The target is argininosuccinate lyase 2 (argH2) from Mesorhizobium japonicum.

Target sequence: ATELQRHSIPIPETWLATSIRDVENILAHGTLPVVVKPVSGSGSSGVRLCDSAAAAIAGFNSAKSVLQDQVDLPSPDILIQQYVEGKEYSAEIIAYDGKLHCLGILAKHKGPPPCFVEVGHDFPAPLLEPSLQELASFASGAVSALGLEFGPAHVEFVITESGPVIIEVNPRLAGGMIPVMLSHALGTSILDMVIRLYA

Starting antibody Fv, numbered sequentially along each chain (heavy H:, light L:; target residues have no prefix): VH: QITLKESGPTLVKPTQTLTLTCTVSGFILGSYGMHWIRQPPGKALEWLGVIWSGGLTYYNAAFMSRLTITKDNSKNQVVLTMNNMDPVDTATYYCARKKWLVGYFDYWGQGTLVTVSS VL: DIQMTQSPSSLSASVGDRVTITCKASQDIRNYVAWYQQKPGKAPKLLIYDASRLETGVPDRFSGSGYGTDFTFTISSLQPEDIATYFCQQYYNVPSTFGQGTKLEIK

Computed backbone of the complex, before any changes:
Amino acid sequence: ATELQRHSIPIPETWLATSIRDVENILAHGTLPVVVKPVSGSGSSGVRLCDSAAAAIAGFNSAKSVLQDQVDLPSPDILIQQYVEGKEYSAEIIAYDGKLHCLGILAKHKGPPPCFVEVGHDFPAPLLEPSLQELASFASGAVSALGLEFGPAHVEFVITESGPVIIEVNPRLAGGMIPVMLSHALGTSILDMVIRLYA
Amino acid sequence: QITLKESGPTLVKPTQTLTLTCTVSGFILGSYGMHWIRQPPGKALEWLGVIWSGGLTYYNAAFMSRLTITKDNSKNQVVLTMNNMDPVDTATYYCARKKWLVGYFDYWGQGTLVTVSS
Amino acid sequence: DIQMTQSPSSLSASVGDRVTITCKASQDIRNYVAWYQQKPGKAPKLLIYDASRLETGVPDRFSGSGYGTDFTFTISSLQPEDIATYFCQQYYNVPSTFGQGTKLEIK
């Protein structure tokens, strides 16, 4: 997040909370709604949209119980993040030989608030080619700003009325069926491509 | 308030290289693509190219051998470089911005007329 | 490249008249058409996008229609301040291309 801000790449305001007091302090100076989620976790487990202080405290407690299944954490943190409304996309990037290659742009489908369960993806996103170029450049710029020089990256972002906002950049292949979908759509094995990079 | 302002030479000799700078304010340059578009006197606008938010460039094929678009986000500047200028390249040059995921331009600079003659 | 053919190239009309300008695309471009007003020495101003949608702040005497290859721009009641050149843009494919314009004058 800090590195993205140094490169003027938009991210939502995000706070760490370790106690209910932290949640109360953040909300005293922040603007609702917020998303409350565990600092680590898979998919949308423990993620909750909160439009009140009571909802945020309940979300904090719920997210904390998700983290308590992780025995190696010295101090479980909960993320409180400004809610960003807009269409959500993801980009699959491969960094190699000083170049970034965008393998594709996917449109994400999520279930209704407050939990936002992921329900599917479209590949390719239903956009004209210039718009796909625009999104690919944004995602590649975020990966470049983080200094990823080698390997796969999965970028999640939202397009708002005032522009794009990065939600998450993961230096790994996307989870679920995305690598399989891309392999079929591109006519080549994405896993094989990644293995060749590390050979 | 969003503003775009083109600056650079108004007279260039044939074969010389044109360099124009678009200076922007009122938005974060790193978050938007920036386009260059020109208008020869009395003729239709011609789209030259774009530098997208992340630095990727795309050029109109008619100009791509002579055209380079670069930017410096920290200076709020986008630069057009066009080699081997010819009198037919005489035009008003505009920088422009658009909203995300649309193809039409809602913010334009005032333009700068570049005349190419000996 | 997609060619945008605009007609007429110039037009003279009286205040209060209905003015119609057309653009024809060389291929199907769905509704990816914008219309601009350009006054002498000034940058273009966006009036209409997606063939028929009015940009914020633009008077409702301006309108657009069309889908596919044939597009129409209309001023329902011409005003003195509407003296300008008007042109269309397609943004379906790269490179984006523009009509040559219609110079509108008041009699």
């Amino acid at each position: 997040a800090t590195e993205l801000q140094r490169h003027s790449i938009p991210i939502p305001e995000t706070w760490l909370a370790t106690s209910i007091r932290d949640v109360e302090n953040i909300l005293a100076h922040g603007t609702l709604p917020v998303v409350v989620k565990p600092v680590s976790g898979s998919g949308s487990s423990g993620v909750r949209l909160c439009d009140s202080a009571a909802a945020a405290i309940a979300g904090f407690n719920s997210a904390k119980s998700v983290l308590q299944d992780q025995v190696d954490l010295p101090s479980p943190d909960i993320l409180i993040q400004q809610y960003v409304e807009g269409k959500e996309y993801s980009a699959e990037i491969i960094a190699y030989d000083g170049k970034l290659h965008c393998l594709g742009i996917l449109a994400k489908h999520k279930g209704p608030p407050p939990c936002f369960v992921e329900v599917g993806h479209d590949f390719p996103a239903p956009l004209l080619e210039p718009s796909l170029q625009e999104l690919a450049s944004f995602a590649s710029g975020a990966v470049s700003a983080l200094g990823l020089e080698f390997g796969p990256a999965h970028v999640e972002f939202v397009i708002t009325e005032s522009g794009p906002v990065i939600i998450e950049v993961n230096p790994r292949l996307a989870g679920g069926m995305i690598p399989v979908m891309l392999s079929h759509a591109l006519g080549t094995s994405i896993l094989d491509m990644v293995i060749r990079l590390y050979a | 308030q969003i503003t775009l302002k083109e600056s650079g030479p108004t007279l260039v000799k044939p074969t010389q290289t044109l360099t124009l700078t678009c200076t922007v304010s009122g938005f974060i340059l790193g978050s938007y693509g920036m386009h260059w578009i020109r208008q020869p006197p009395g003729k239709a606008l011609e789209w030259l190219g774009v530098i997208w938010s992340g630095g990727l460039t795309y050029y109109n094929a008619a100009f791509m051998s002579r055209l380079t678009i670069t930017k410096d986000n920290s200076k709020n500047q986008v630069v057009l470089t066009m080699n081997n200028m010819d009198p037919v390249d005489t035009a008003t040059y505009y920088c422009a911005r658009k909203k995300w995921l649309v193809g039409y331009f809602d913010y334009w600079g005032q333009g700068t007329l570049v005349t190419v003659s000996s | 490249d997609i060619q945008m053919t605009q007609s007429p190239s110039s037009l003279s009309a009286s205040v209060g008249d209905r003015v119609t300008i057309t653009c024809k695309a060389s291929q199907d471009i769905r509704n990816y058409v914008a219309w601009y007003q350009q006054k002498p020495g000034k940058a273009p101003k966006l009036l209409i996008y997606d063939a028929s949608r009015l940009e914020t702040g633009v008077p409702d005497r301006f309108s657009g229609s069309g889908y596919g290859t044939d597009f129409t721009f209309t001023i329902s009641s011409l005003q003195p301040e509407d003296i300008a050149t008007y042109f269309c843009q397609q943004y379906y494919n790269v490179p984006s291309t523009f009509g040559q314009g219609t110079k509108l004058e008041i009699k």

All structures and outcomes here are computed predictions, and no binding was measured.

## Variant 1: H:Leu56His

H:Leu56, in CDR-H2, rests against Ser137 on a target helix and hydrogen bonds to it through the backbone. With histidine here, the variant is a poorer predicted binder than the starting design, which remains the current lead. No reliable pose emerges, so contacts cannot explain the loss.

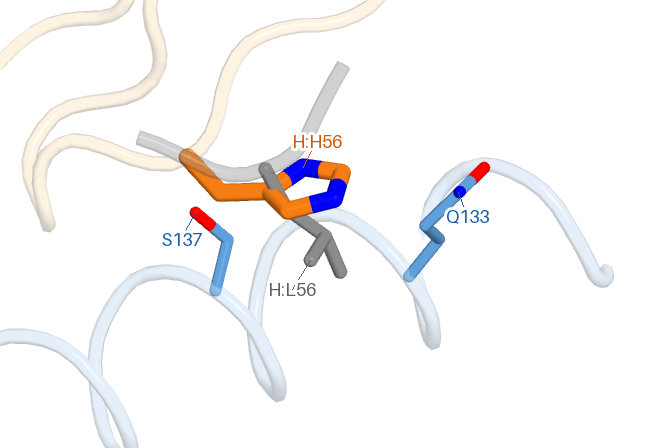
H:Leu56His near Gln133 and Ser137, with the old side chain in gray, the new one in orange and target residues in blue. Dashes in these pictures mark polar contacts in a single prediction; the description keeps to bonds found in a majority of the models.

## Variant 2: H:Leu101Tyr

H:Leu101, in CDR-H3, nestles among Tyr89, Ser131, Leu135 and Ile159, with a backbone hydrogen bond to Glu134. Tyrosine makes a far poorer predicted binder and is dropped. Its placement is uncertain, but a long ring with a polar tip may fit badly in this largely hydrophobic site.

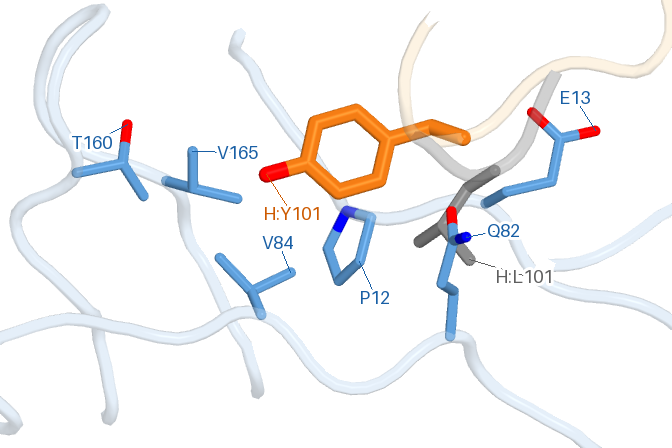
H:Leu101Tyr, with the old binder overlaid on the new pose, alongside target residues Pro12, Glu13, Gln82, Val84, Thr160 and Val165.

## Variant 3: H:Leu56Glu

Glutamate replaces the leucine lying against Ser137. The result is a better predicted binder and becomes the current lead. H:Glu56 still touches Ser137 and now hydrogen bonds to it through its side chain, although the H:Gly55 backbone bond to Ser137 and the H:Trp100 contact with Gly163 disappear. A flexible carboxylate probably suits the serine hydroxyl better than leucine's hydrocarbon or histidine's rigid ring.

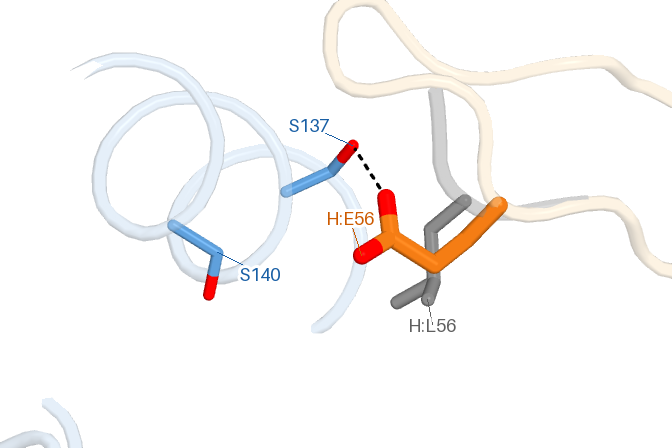
H:Leu56Glu beside target residues Ser137 and Ser140.

## Variant 4: L:Val94Met

L:Val94, in CDR-L3, touches Pro130 at the start of the target helix. Methionine gives neither a better nor a poorer predicted binder, and the current lead stands. It keeps the proline contact. Elsewhere, H:Ile28 meets Ser8, H:Ser31 meets Pro10 and H:Ser53 hydrogen bonds to the Phe138 backbone, while H:Tyr58 leaves Gln133. These shifts bring no apparent net benefit.

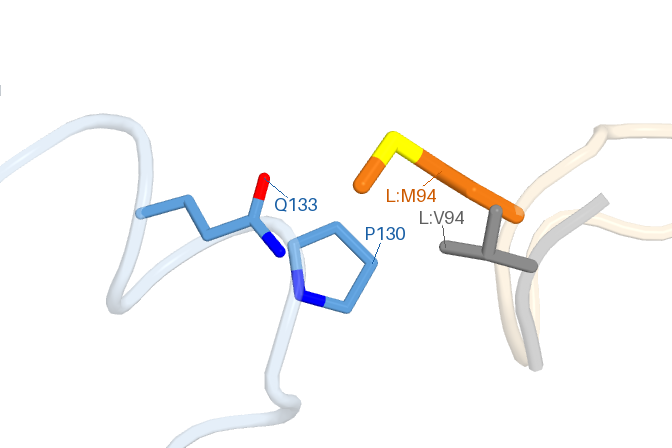
L:Val94Met with target residues Pro130 and Gln133.

## Variant 5: L:Val94Trp

The same valine on Pro130 becomes a much larger tryptophan. Predicted binding is about the same, so the substitution is not kept. The ring lies against Pro130, and again H:Ile28 reaches Ser8 and H:Ser31 reaches Pro10 as H:Tyr58 loses Gln133. The position seems to have room for bulk without rewarding size alone.

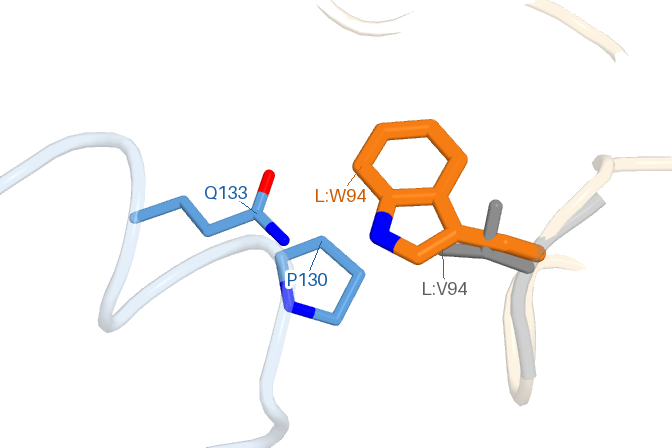
L:Val94Trp next to Pro130 and Gln133 of the target.

## Variant 6: H:Tyr32Gln

H:Tyr32, in CDR-H1, hydrogen bonds to the backbone of Ser162 in a target loop. Glutamine yields a comparable predicted binder, and the current lead keeps its tyrosine. H:Gln32 makes no consistent target contact, while H:Ser31 moves from Pro164 to Pro10 and H:Trp100 regains Gly163. Either the tyrosine's bond contributes little or these adjustments compensate.

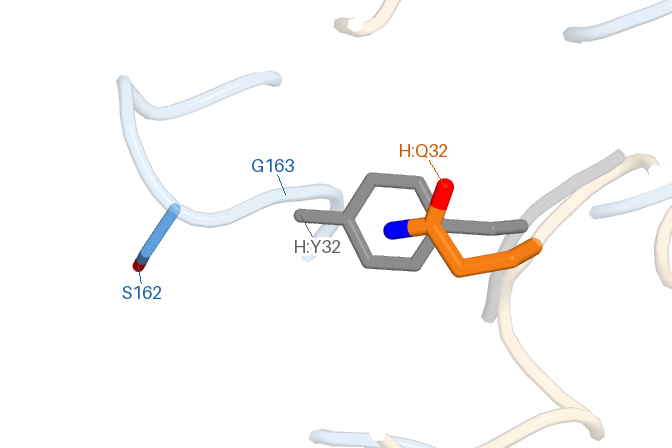
H:Tyr32Gln by target residues Ser162 and Gly163.

## Variant 7: L:Val94Leu

Leucine adds a carbon to the valine that contacts Pro130. This variant is a better predicted binder and takes over as the current lead. H:Tyr58 loses its packing against Gln133, and Pro130 remains the partner of L:Leu94, just as with methionine and tryptophan. The contacts therefore do not explain the gain, though leucine's branched shape may fit the proline ring most closely.

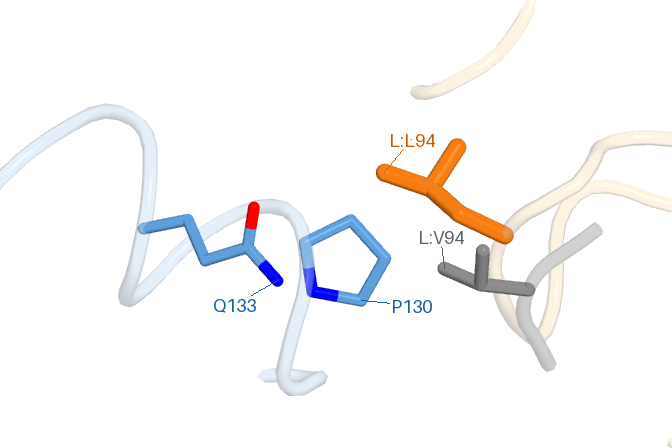
L:Val94Leu alongside target residues Pro130 and Gln133.

## Variant 8: H:Ile28Ser + H:Leu101Val

H:Ile28, in CDR-H1, only grazes Ser8, whereas H:Leu101 sits against Tyr89, Leu135 and Ile159 and bonds to Glu134 through its backbone. Together the substitutions give a far poorer predicted binder and are discarded. There is no dependable pose. Valine may be too short to fill the leucine's site, which makes it the likelier cause, but neither change is tested alone.

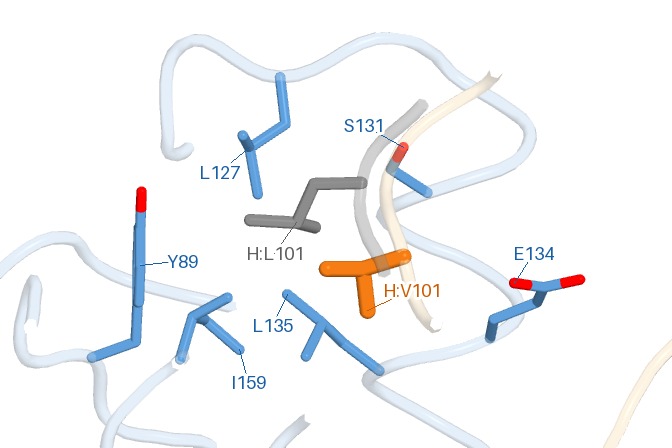
H:Leu101Val with target residues Tyr89, Leu127, Ser131, Glu134, Leu135 and Ile159.

## Variant 9: H:Glu56Gln + L:Arg30Trp

H:Glu56 touches and hydrogen bonds to Ser137, while L:Arg30, in CDR-L1, just brushes Leu128. A far poorer predicted binder results, leaving the current lead in place. Neither new residue can be placed with confidence. A neutral amide might bond more weakly to the serine than a carboxylate, or tryptophan might crowd the interface's edge, and this pairing cannot separate the two.

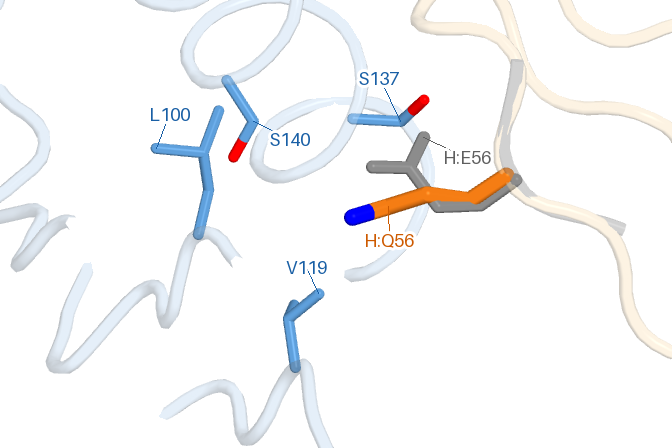
H:Glu56Gln, shown with target residues Leu100, Val119, Ser137 and Ser140.

## Variant 10: H:Ile28Val + H:Trp52His

H:Ile28 has only a glancing contact with Ser8. H:Trp52, in CDR-H2, covers Gln133, Glu134 and Ser137 and hydrogen bonds to Gln133. The variant is a poorer predicted binder and is set aside. H:His52 touches the same residues but lacks the hydrogen bond. H:Val28 settles against Ser8, H:Tyr58 regains Gln133 and H:Leu101 regains Ser131. Losing tryptophan's broad face and its bond plausibly outweighs these gains, though valine may share the responsibility.

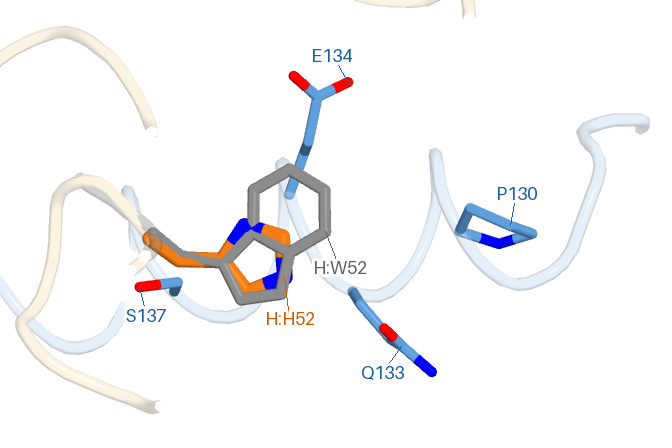
H:Trp52His with target residues Pro130, Gln133, Glu134 and Ser137.

## Variant 11: H:Ile28Thr + L:Ser96Tyr

H:Ile28 scarcely reaches Ser8, and L:Ser96, in CDR-L3, has no consistent target partner. The pair makes a slightly better predicted binder, and both substitutions enter the current lead. H:Thr28 makes no lasting contact, while L:Tyr96 joins L:Leu94 on Pro130. H:Tyr32 also closes against Gly163, and H:Leu101 gains a backbone hydrogen bond to Ser131. Aromatic rings often pair well with proline, which could explain the small gain, but the tyrosine's effect is not isolated.

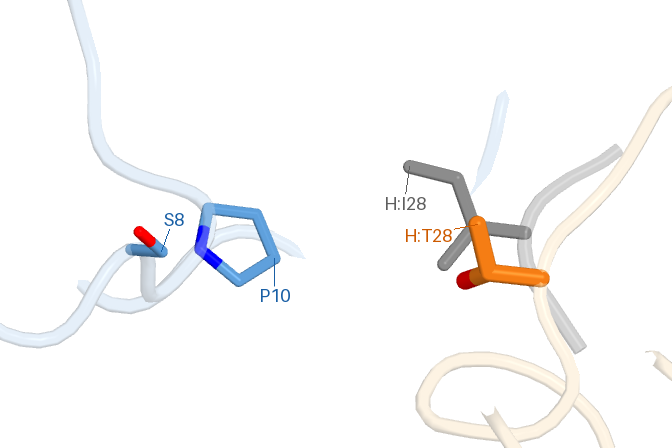
H:Ile28Thr with target residues Ser8 and Pro10.

## Variant 12: H:Ser31Phe

H:Ser31, in CDR-H1, lies against Pro164. With phenylalanine, predicted binding is essentially unchanged, so serine stays. The ring reaches Ser8, Ile9 and Pro10 instead, while H:Trp52 picks up Pro130 and H:Leu101 packs against Ser131. However, H:Tyr32 loses both its packing and its hydrogen bond with Gly163, so the variant may simply trade one peripheral patch for another.

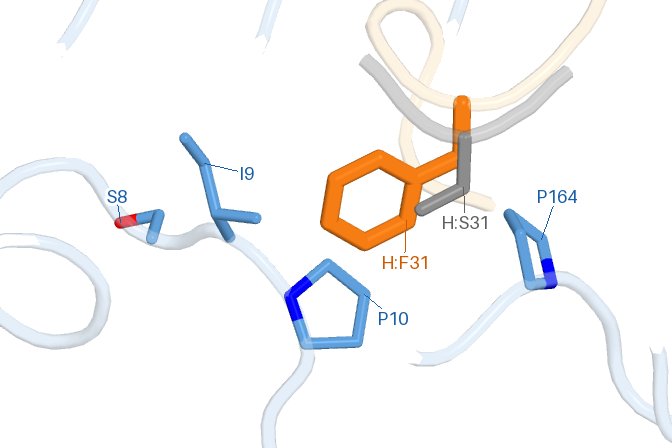
H:Ser31Phe among target residues Ser8, Ile9, Pro10 and Pro164.

## Variant 13: H:Tyr58Asn + H:Trp100Tyr

H:Tyr58, in CDR-H2, only skims Gln133. H:Trp100, in CDR-H3, is bedded against Glu134, Leu135, Phe138, Ile159 and Pro164. As a predicted binder, the variant is level with the current lead and is not adopted. H:Tyr100 keeps all the tryptophan's partners, and H:Asn58 hydrogen bonds to Gln133 as H:Trp52 stops doing so. H:Tyr32 trades Gly163 for Pro164, H:Ser53 bonds to the Phe138 backbone and H:Leu101 reaches Leu127. Another aromatic ring seems able to stand in for tryptophan, at least alongside H:Asn58.

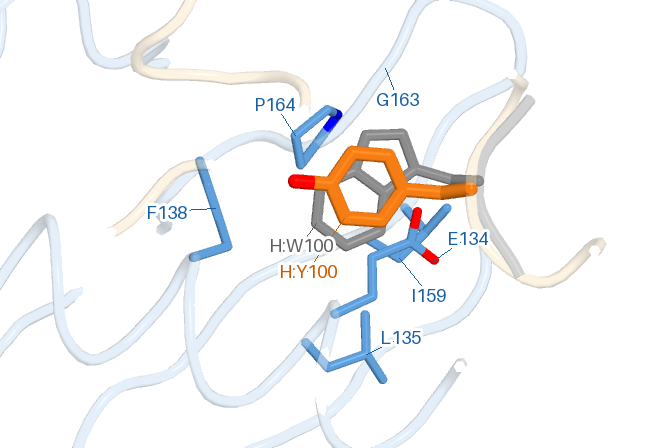
H:Trp100Tyr amid target residues Glu134, Leu135, Phe138, Ile159, Gly163 and Pro164.

## Variant 14: H:Ser53Trp + H:Trp100Lys

H:Ser53, in CDR-H2, lightly touches Ser137 and Phe138, while H:Trp100 covers Glu134 and the hydrophobic patch of Leu135, Phe138, Ile159 and Pro164. This combination is a far poorer predicted binder and is not kept. H:Lys100 leaves the patch and touches only Gly163. H:Trp53 reaches Pro10, Phe138 and Pro164, with a backbone bond to Ser137, but H:Ser31 loses Pro164 and H:Tyr32 loses its bonds to Ser162 and Gly163. The cost of burying a charge probably keeps lysine out, although the added tryptophan may also displace CDR-H1.

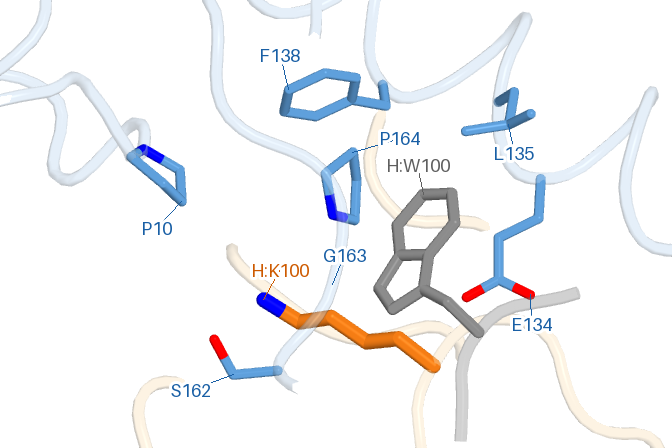
H:Trp100Lys with target residues Pro10, Glu134, Leu135, Phe138, Ser162, Gly163 and Pro164.

## The resulting design

The best design overall is variant 11, carrying H:Ile28Thr + H:Leu56Glu + L:Val94Leu + L:Ser96Tyr. It is a far better predicted binder than the starting design, and its interface is modelled with moderate confidence.

Final sequence: VH: QITLKESGPTLVKPTQTLTLTCTVSGFTLGSYGMHWIRQPPGKALEWLGVIWSGGETYYNAAFMSRLTITKDNSKNQVVLTMNNMDPVDTATYYCARKKWLVGYFDYWGQGTLVTVSS VL: DIQMTQSPSSLSASVGDRVTITCKASQDIRNYVAWYQQKPGKAPKLLIYDASRLETGVPDRFSGSGYGTDFTFTISSLQPEDIATYFCQQYYNLPYTFGQGTKLEIK

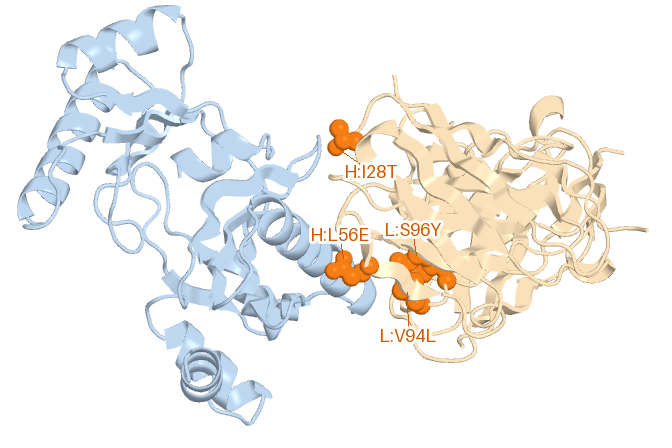
The whole final complex, with the target in pale blue, the binder in pale orange and side chains that differ from the start as orange spheres.

## What this target wants

The predictions favor a hydrophobic CDR-H3 centred on Leu135 and Ile159, with an aromatic ring at H:100 and leucine at H:101. Along the target helix, they favor tryptophan at H:52 and glutamate at H:56 facing Ser137. At Pro130 they prefer leucine at L:94, with more tentative support for tyrosine at L:96. The H:Lys98 salt bridge to Glu134 and the packing of L:Tyr32 and L:Tyr92 against Leu128 appear in both the starting and final designs, but no variant tests them.

Extra contacts around Ser8 and Pro10 bring no evident predicted benefit. The clearest choices to avoid are tyrosine at H:101 and histidine at H:56. Paired substitutions also argue, less directly, against shortening H:Leu101, placing a charge at H:100, shrinking H:Trp52, neutralizing H:Glu56, or adding tryptophan at H:53 or L:30.